The target is pyridoxamine 5'-phosphate oxidase from a Deltaproteobacteria bacterium.

Target sequence: MGLIEDEHKSFIEEVGLCYVATASSDGEPNVSPKGSIMVLDEDHLAFADIMSPGSRANLEQNQRVAVYVCRPEKFQGFQFKGTAELAQDGPVYDRLAAAIEEKGLKLPPIQNAVTVTVKEIRGLGE

Starting nanobody, numbered sequentially along the chain: EVQLVESGGGVVQPGGSLRLSCVASRISVSKSIMAWYRQTPGNQRDWLATIFTTGSTEYADSVKGRFTVSRDNAKNTVYLQMNSLRPEDTALYYCRDSTRRYWGQGTLVTVSS

Computed backbone of the complex, before any changes:
């Protein structure tokens, strides 16, 4: 039984934009926005790594990740914390590519499909 | 362990109103994001409403304008006020701490003539 429910999926889909925090093995932080965030199932999120060299470099040496989705003007937010795995093809990659194409976005090829196994959710103000 | 106890369900006629209660223990509803869901036989649980720590609220389109989520911090209780009830609102209703996996047993609402 996972942590992600229809409430979180609806929130993510309405907001559309997340911020992904990563760190090097030494703890050097990086944060960057991602517009490709999606819920795979109750345990997993996914996003596309297209032109994110800092995030990719960190995730190759440190799998820890935090994904933040918020409506700052309403003081609403969820942080999804877990570990990331990168893949250059496969079903998650195909799902992300299809979602980008369906939106009519003309982006460079996806470098990695990033799957986040969510271990913890924290809400704004908790 | 977090415990959430729903109550207030019952049988009501179409167009009627009902208020559900969810009493929380081992968490503070004022410092939590709390949500209401419902489930009909053979279907997944549907999200209905959320109250965030600041008191701001969000609703699923299916209940917007008819249902209101609120809380009483002194009683550590979350409410769902349901107005203009319809037969399709018949379901088992649950509250949840949005960042935890705990579910209560729910409270049954039946809307029938």
């Amino acid at each position: 039984m996972g942590l992600i429910e229809d409430e979180h999926k609806s929130f993510i889909e309405e907001v559309g934009l997340c911020y992904v925090a990563t760190a090097s093995s030494d703890g050097e932080p990086n944060v960057s926005p991602k517009g490709s965030i999606m819920v795979l199932d109750e345990d997993h999120l996914a996003f596309a790594d297209i032109m994110s060299p800092g995030s990719r470099a960190n995730l190759e040496q440190n799998q820890r990740v935090a994904v933040y989705v918020c409506r700052p003007e309403k003081f609403q937010g969820f942080q999804f914390k877990g570990t990331a795995e990168l893949a250059q093809d496969g079903p998650v990659y195909d799902r992300l590519a299809a979602a980008i194409e369906e939106k009519g976005l003309k982006l460079p090829p996806i470098q990695n499909a990033v799957t986040v196994t969510v271990k913890e959710i924290r809400g704004l103000g908790e | 362990e977090v415990q959430l106890v729903e109550s207030g369900g019952g049988v009501v006629q179409p167009g009627g109103s009902l208020r559900l209660s969810c009493v929380a223990s081992r968490i503070s509803v004022s410092k939590s994001i709390m949500a209401w869901y419902r489930q009909t036989p053979g279907n997944q649980r549907d999200w209905l409403a959320t109250i965030f720590t600041t008191g701001s609220t969000e609703y699923a389109d299916s209940v917007k304008g008819r249902f209101t989520v609120s809380r009483d911090n002194a009683k550590n209780t979350v409410y769902l006020q349901m107005n203009s009830l319809r037969p399709e609102d018949t379901a088992l209703y649950y509250c949840r701490d949005s960042t935890r996996r705990y579910w209560g047993q729910g409270t049954l609402v039946t809307v029938s003539s």

All structures and binding outcomes described here were computed rather than measured.

The first mutant, F52W/T53V, changed CDR2 of the nanobody. Phe52 had packed against target Phe11, Gln76 and Phe78, while Thr53 lay on target Gly125 and hydrogen-bonded to the Leu124 backbone. The mutant ranked better and became the parent. Trp52 kept the old contacts and also reached target Gly77, and Val53 stayed on Gly125 without the hydrogen bond. The larger ring may have covered this aromatic patch more fully, though neither substitution was tested alone.

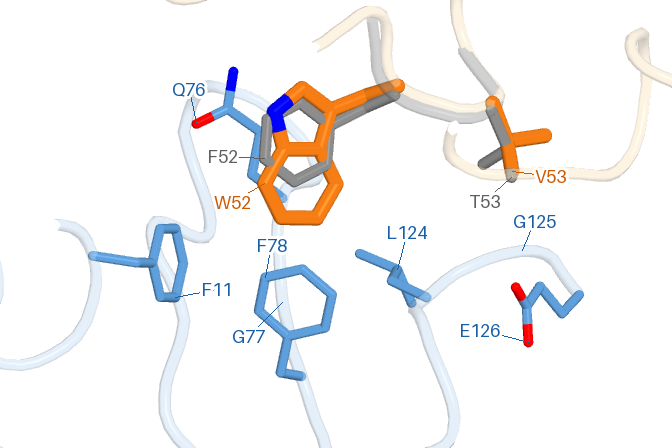
F52W/T53V beside target Phe11, Gln76, Phe78 and Gly125, with old side chains in gray, new ones in orange and target residues in blue. In every panel, a dashed line is a polar contact in that particular model; only those that persist from model to model count as bonds in the text.

W52F/V53T/R101G reverted both positions and removed Arg101, a CDR3 side chain resting on target Met1 and Leu3. It scored far below the parent, and no reliable pose emerged. Since it differed from the starting design only by R101G, lost packing on the target's N-terminus or a more flexible loop probably contributed.

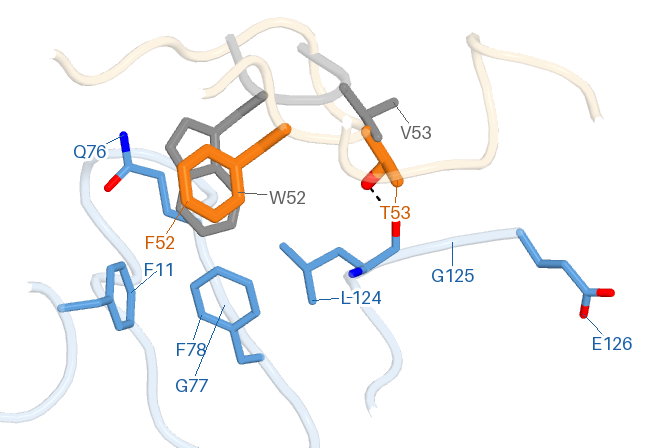
W52F/V53T beside target Phe11, Gln76, Phe78 and Leu124.

In A35S/T99Q, Ala35 had only grazed target Glu7, whereas Thr99 had nestled against target Phe78, Ile121 and Arg122 and hydrogen-bonded to Glu126. The pair was predicted to impair binding severely. The model could not place the mutant with confidence, but glutamine may have been too long for threonine's site.

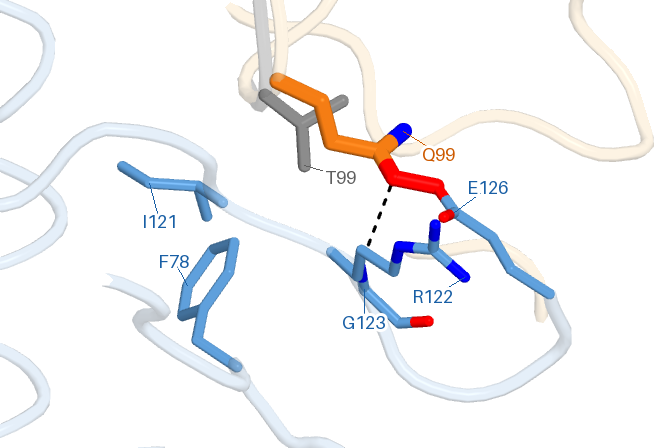
T99Q among target Phe78, Ile121, Arg122 and Glu126.

I33F/T99L replaced the same threonine along with Ile33, which sat on target Phe78 and Gly123 from CDR1. This mutant was a much poorer predicted binder and had no dependable pose. Both residues grew, possibly crowding target Phe78, and leucine had no hydroxyl to offer Glu126.

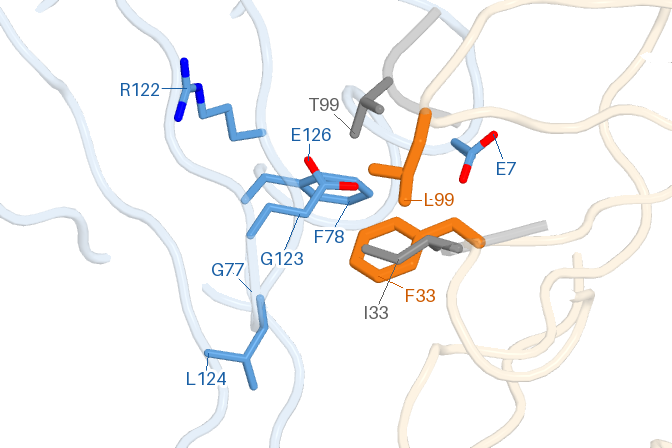
I33F/T99L near target Phe78, Gly123 and Glu126.

I33L/R96A changed Ile33 again, together with Arg96, which hydrogen-bonded to the backbone of target Leu3. The substitutions were predicted to be tolerated, ranking about level with the parent, which was retained. Leu33 preserved the packing on target Phe78 and Gly123 and made a backbone hydrogen bond to Glu126. Ala96 had no stable contact, but nanobody Arg45 gained a salt bridge to target Glu5, perhaps compensating.

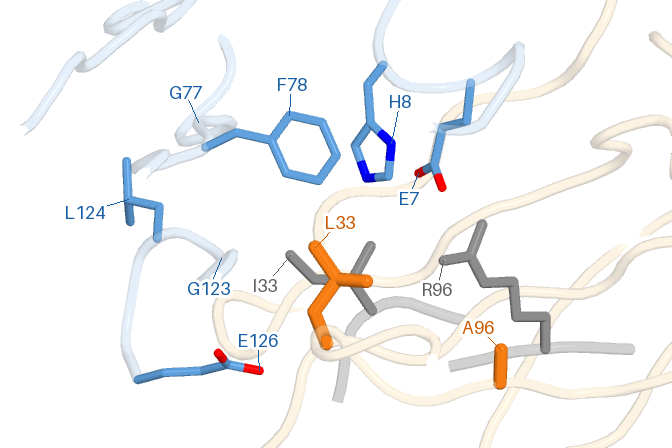
I33L/R96A with target Glu7, Phe78, Gly123 and Glu126.

I33T/A35G shrank the side chains that met target Phe78 and Gly123 (Ile33) and brushed Glu7 (Ala35). It ranked far worse. Thr33 hydrogen-bonded to target Glu126 but gave up the packing, Gly35 made no steady contact, and nanobody Trp52 shifted toward target Gly123 and Leu124. Polar bonding seemed a poor exchange for nonpolar cover of Phe78, although glycine may also have loosened the fold.

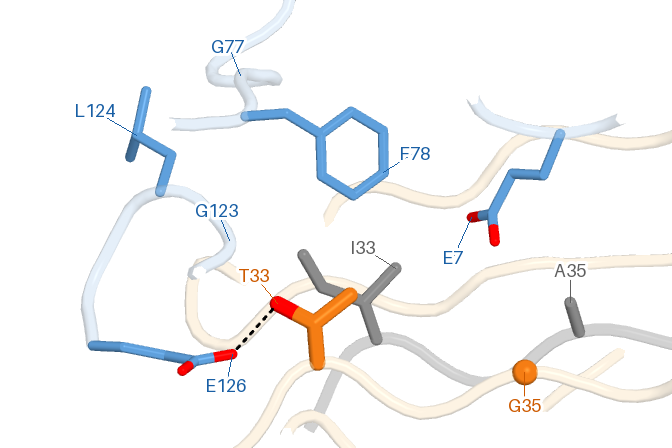
I33T/A35G near target Glu7, Phe78 and Glu126.

E58D/S98D/T99S altered Thr99 and two other polar residues. Glu58 had formed salt bridges with target Arg71 and Lys74, and Ser98 had hydrogen-bonded to target Glu7 and His8 while touching Phe78. Predicted binding was greatly impaired. Asp58 kept the salt bridges, but Asp98 put a negative charge beside target Glu7, and Ser99 retained only its hydrogen bond to Glu126. Repulsion and lost packing were both plausible causes.

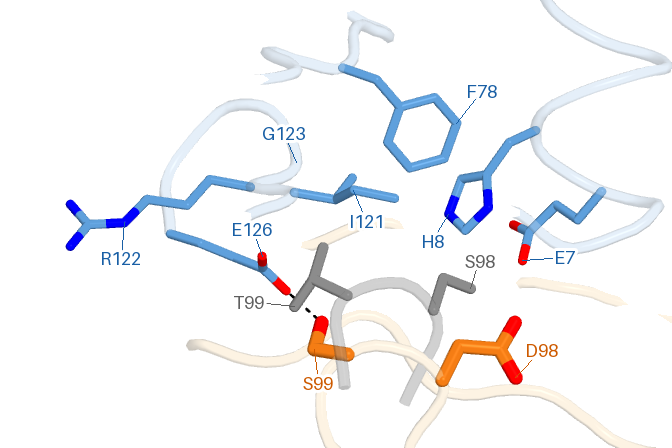
S98D/T99S near target Glu7, His8, Phe78 and Glu126.

In V53Y/R96K/D97R, Val53 had rested on target Gly125, Arg96 had bonded to the Leu3 backbone, and Asp97 had sat near the like-charged target Glu126. The mutant scored above the parent and took its place. Tyr53 spread over target Leu124 and Gly125, Lys96 only skimmed Glu5, and Arg97 formed a salt bridge with Glu126. Turning repulsion into attraction was a likely benefit, though it could not be separated from the added packing.

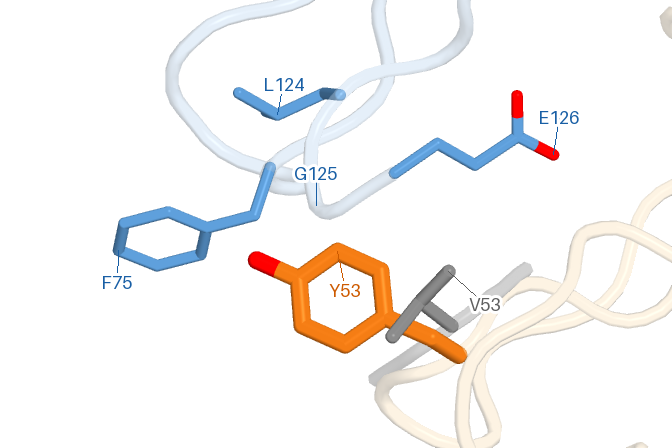
V53Y beside target Leu124 and Gly125.

A35I/E58D enlarged Ala35, at the edge of target Glu7, and shortened Glu58, the partner of target Arg71, Lys74 and Gln76. The combination was predicted to be highly damaging and gave no trustworthy pose. Aspartate had reached those partners in the earlier mutant, so crowding by Ile35 was a reasonable suspect, but that mutant had also fared badly.

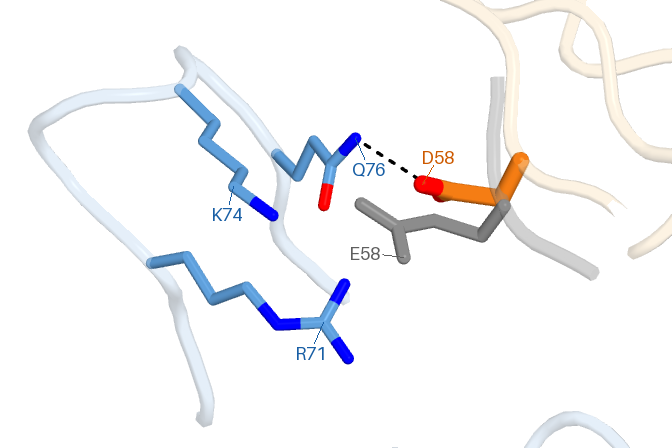
E58D facing target Arg71, Lys74 and Gln76.

W52Y/S56L/R100M replaced Trp52 on the target's Phe11 and Phe78 patch, Ser56 with its hydrogen bond to target Gln76, and Arg100, which made only glancing contacts. It fell far below the parent in score. Tyr52 no longer reached target Phe11 or Gly77, Leu56 leaned on Lys74, and Met100 stayed peripheral. Nanobody Glu58 also lost target Lys74 and Gln76, suggesting that leucine had disturbed the polar network.

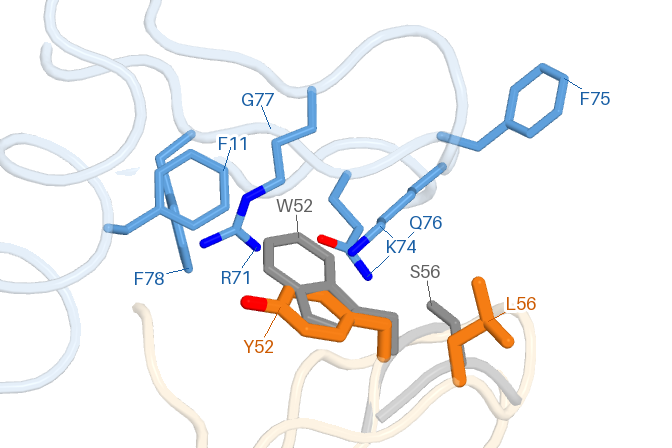
W52Y/S56L near target Phe11, Lys74, Gln76 and Phe78.

I33P/A35V/S56N changed residues that touched target Phe78 and Gly123 (Ile33), Glu7 (Ala35) and Gln76 (Ser56). The result was a far poorer predicted binder. Asn56 kept the bond to target Gln76 and added one to the Lys74 backbone, and Val35 packed on Glu7. However, Pro33 left target Phe78, and nanobody Tyr37 traded the Glu7 side chain for its backbone. These losses, or strain from proline, may have outweighed the gains.

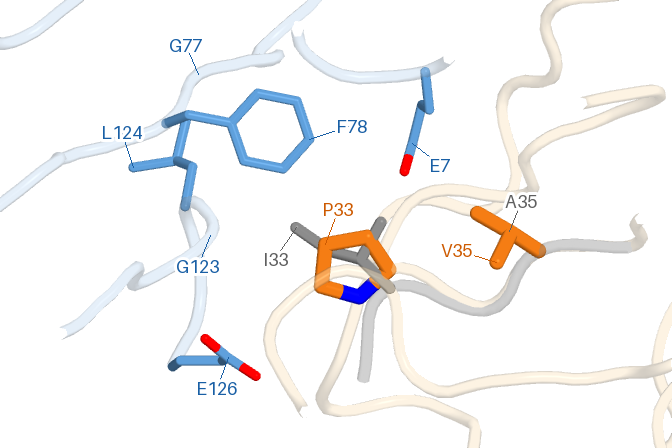
I33P/A35V near target Glu7, Phe78, Gly123 and Glu126.

In W52F/Y53S/T99R, the outgoing residues had covered target Phe11 and Gln76 through Phe78 (Trp52), Leu124 and Gly125 (Tyr53), and the site beside Ile121 and Arg122 (Thr99). The mutant ranked much worse. Phe52 lost target Gly77, Ser53 swapped packing for a hydrogen bond to the Leu124 backbone, and Arg99 came close to target Arg122. Nanobody Arg97 also lost its salt bridge, so misplaced positive charge probably added to the cost of smaller CDR2 residues.

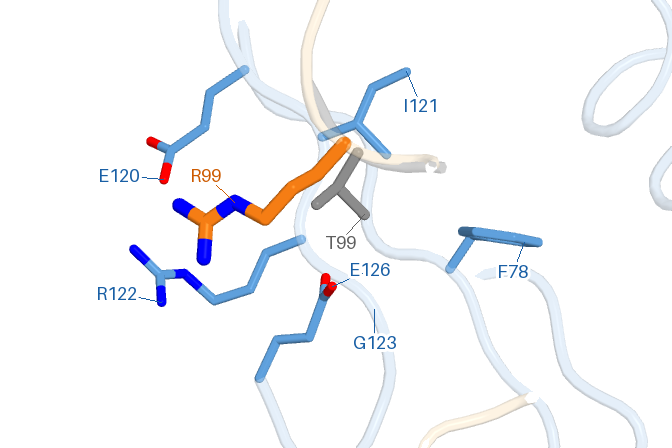
T99R near target Phe78, Arg122 and Glu126.

S32R/R97K/R101K involved Ser32, at the fringe of target Glu126, Arg97, which paired with that glutamate, and Arg101, on target Met1 and Leu3. It was predicted to impair binding sharply. Arg32 remained marginal, Lys97 kept the salt bridge, and Lys101 moved from target Leu3 toward Gly2, while nanobody Thr99 stopped packing on Glu126. These modest shifts did not explain so large a drop.

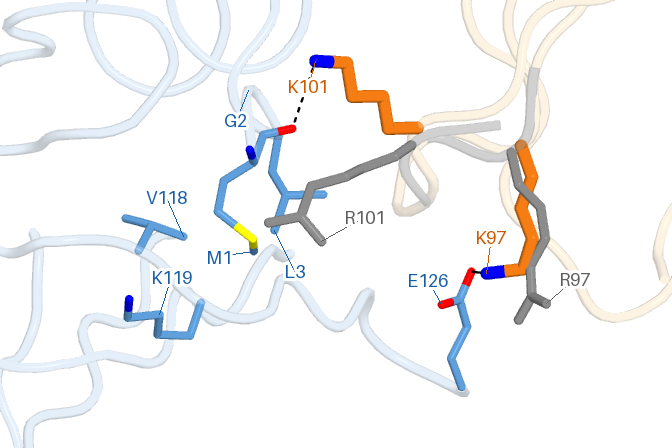
R97K/R101K near target Met1, Gly2, Leu3 and Glu126.

I33Y/W52S/T99Y replaced Ile33, Trp52 and Thr99, all of which packed on target Phe78. The mutant scored far below the parent, with no credible pose. Removing the tryptophan ring while adding bulk at compact positions presumably spoiled the fit.

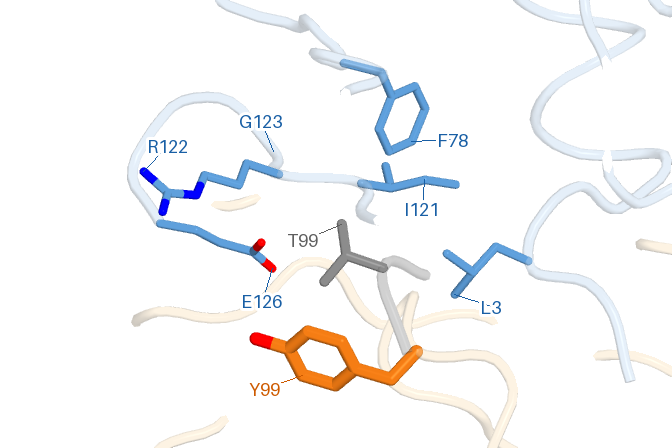
T99Y laid onto the parent's pose, near target Phe78, Ile121, Arg122 and Glu126.

E58I/S98M/R100Y removed Glu58's salt bridges to target Arg71 and Lys74, Ser98's hydroxyl beside target Glu7, and the lightly engaged Arg100. These substitutions were predicted to be very damaging, and the pose was uncertain. Nonpolar residues at 58 and 98 would likely have left those target charges less well paired.

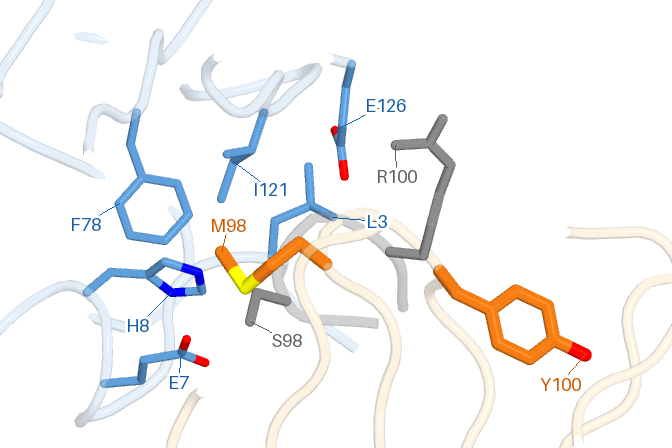
S98M/R100Y laid onto the parent's pose, near target Leu3, Glu7, His8 and Phe78.

W52S/T99L exchanged Trp52, on target Phe11 and Phe78, and Thr99, which packed on target Phe78 and bonded to Glu126. It ranked far worse and could not be positioned reliably. Each substitution had appeared in another poorly ranked mutant, but never alone, so either or both could have been responsible.

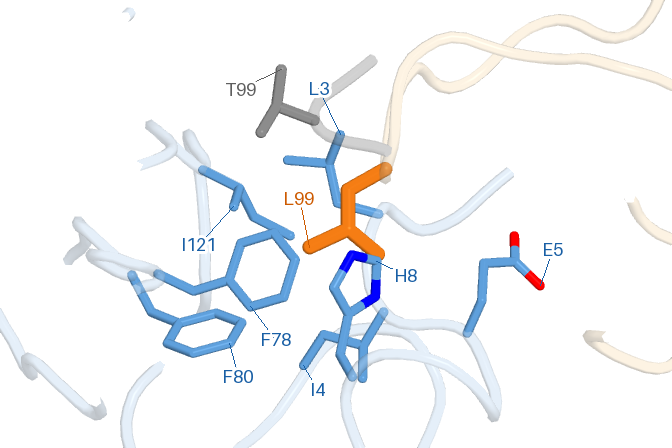
T99L laid onto the parent's pose, near target Leu3, His8, Phe78 and Ile121.

The best design overall carried F52W/T53Y/R96K/D97R relative to the start. It was a far better predicted binder than the starting nanobody, and its interface was modelled with confidence.

Final sequence: EVQLVESGGGVVQPGGSLRLSCVASRISVSKSIMAWYRQTPGNQRDWLATIWYTGSTEYADSVKGRFTVSRDNAKNTVYLQMNSLRPEDTALYYCKRSTRRYWGQGTLVTVSS

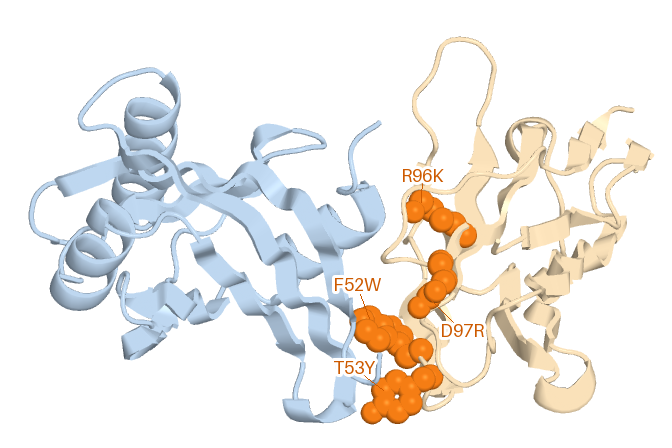
The final complex, with the target in pale blue, the nanobody in pale orange and side chains that differ from the start as orange spheres.

The predictions favored close packing around target Phe78, with tryptophan at nanobody position 52, isoleucine or leucine at 33, and threonine at 99. Every mutant that replaced Thr99 ranked far worse, though always with other substitutions. At the target's C-terminus, the favored pairing was Tyr53 over Leu124 and Gly125 with Arg97 opposite Glu126.

The polar contacts worth keeping were nanobody Glu58 with target Arg71, Lys74 and Gln76, Ser56 with target Gln76, and the hydroxyls of nanobody Tyr37, Thr50 and Ser98 with target Glu7. Nanobody Trp47 packed on target Asp6 and Glu7, and Arg101 held the target's N-terminus, while position 96 appeared permissive. With the caution that no substitution was tested singly on its parent, the predictions argued against acidic residues near target Glu7 or Glu126, positive charge beside target Arg122, nonpolar residues at nanobody positions 56, 58 and 98, bulk at 33 or 99, a smaller residue at 52, and replacing Ala35.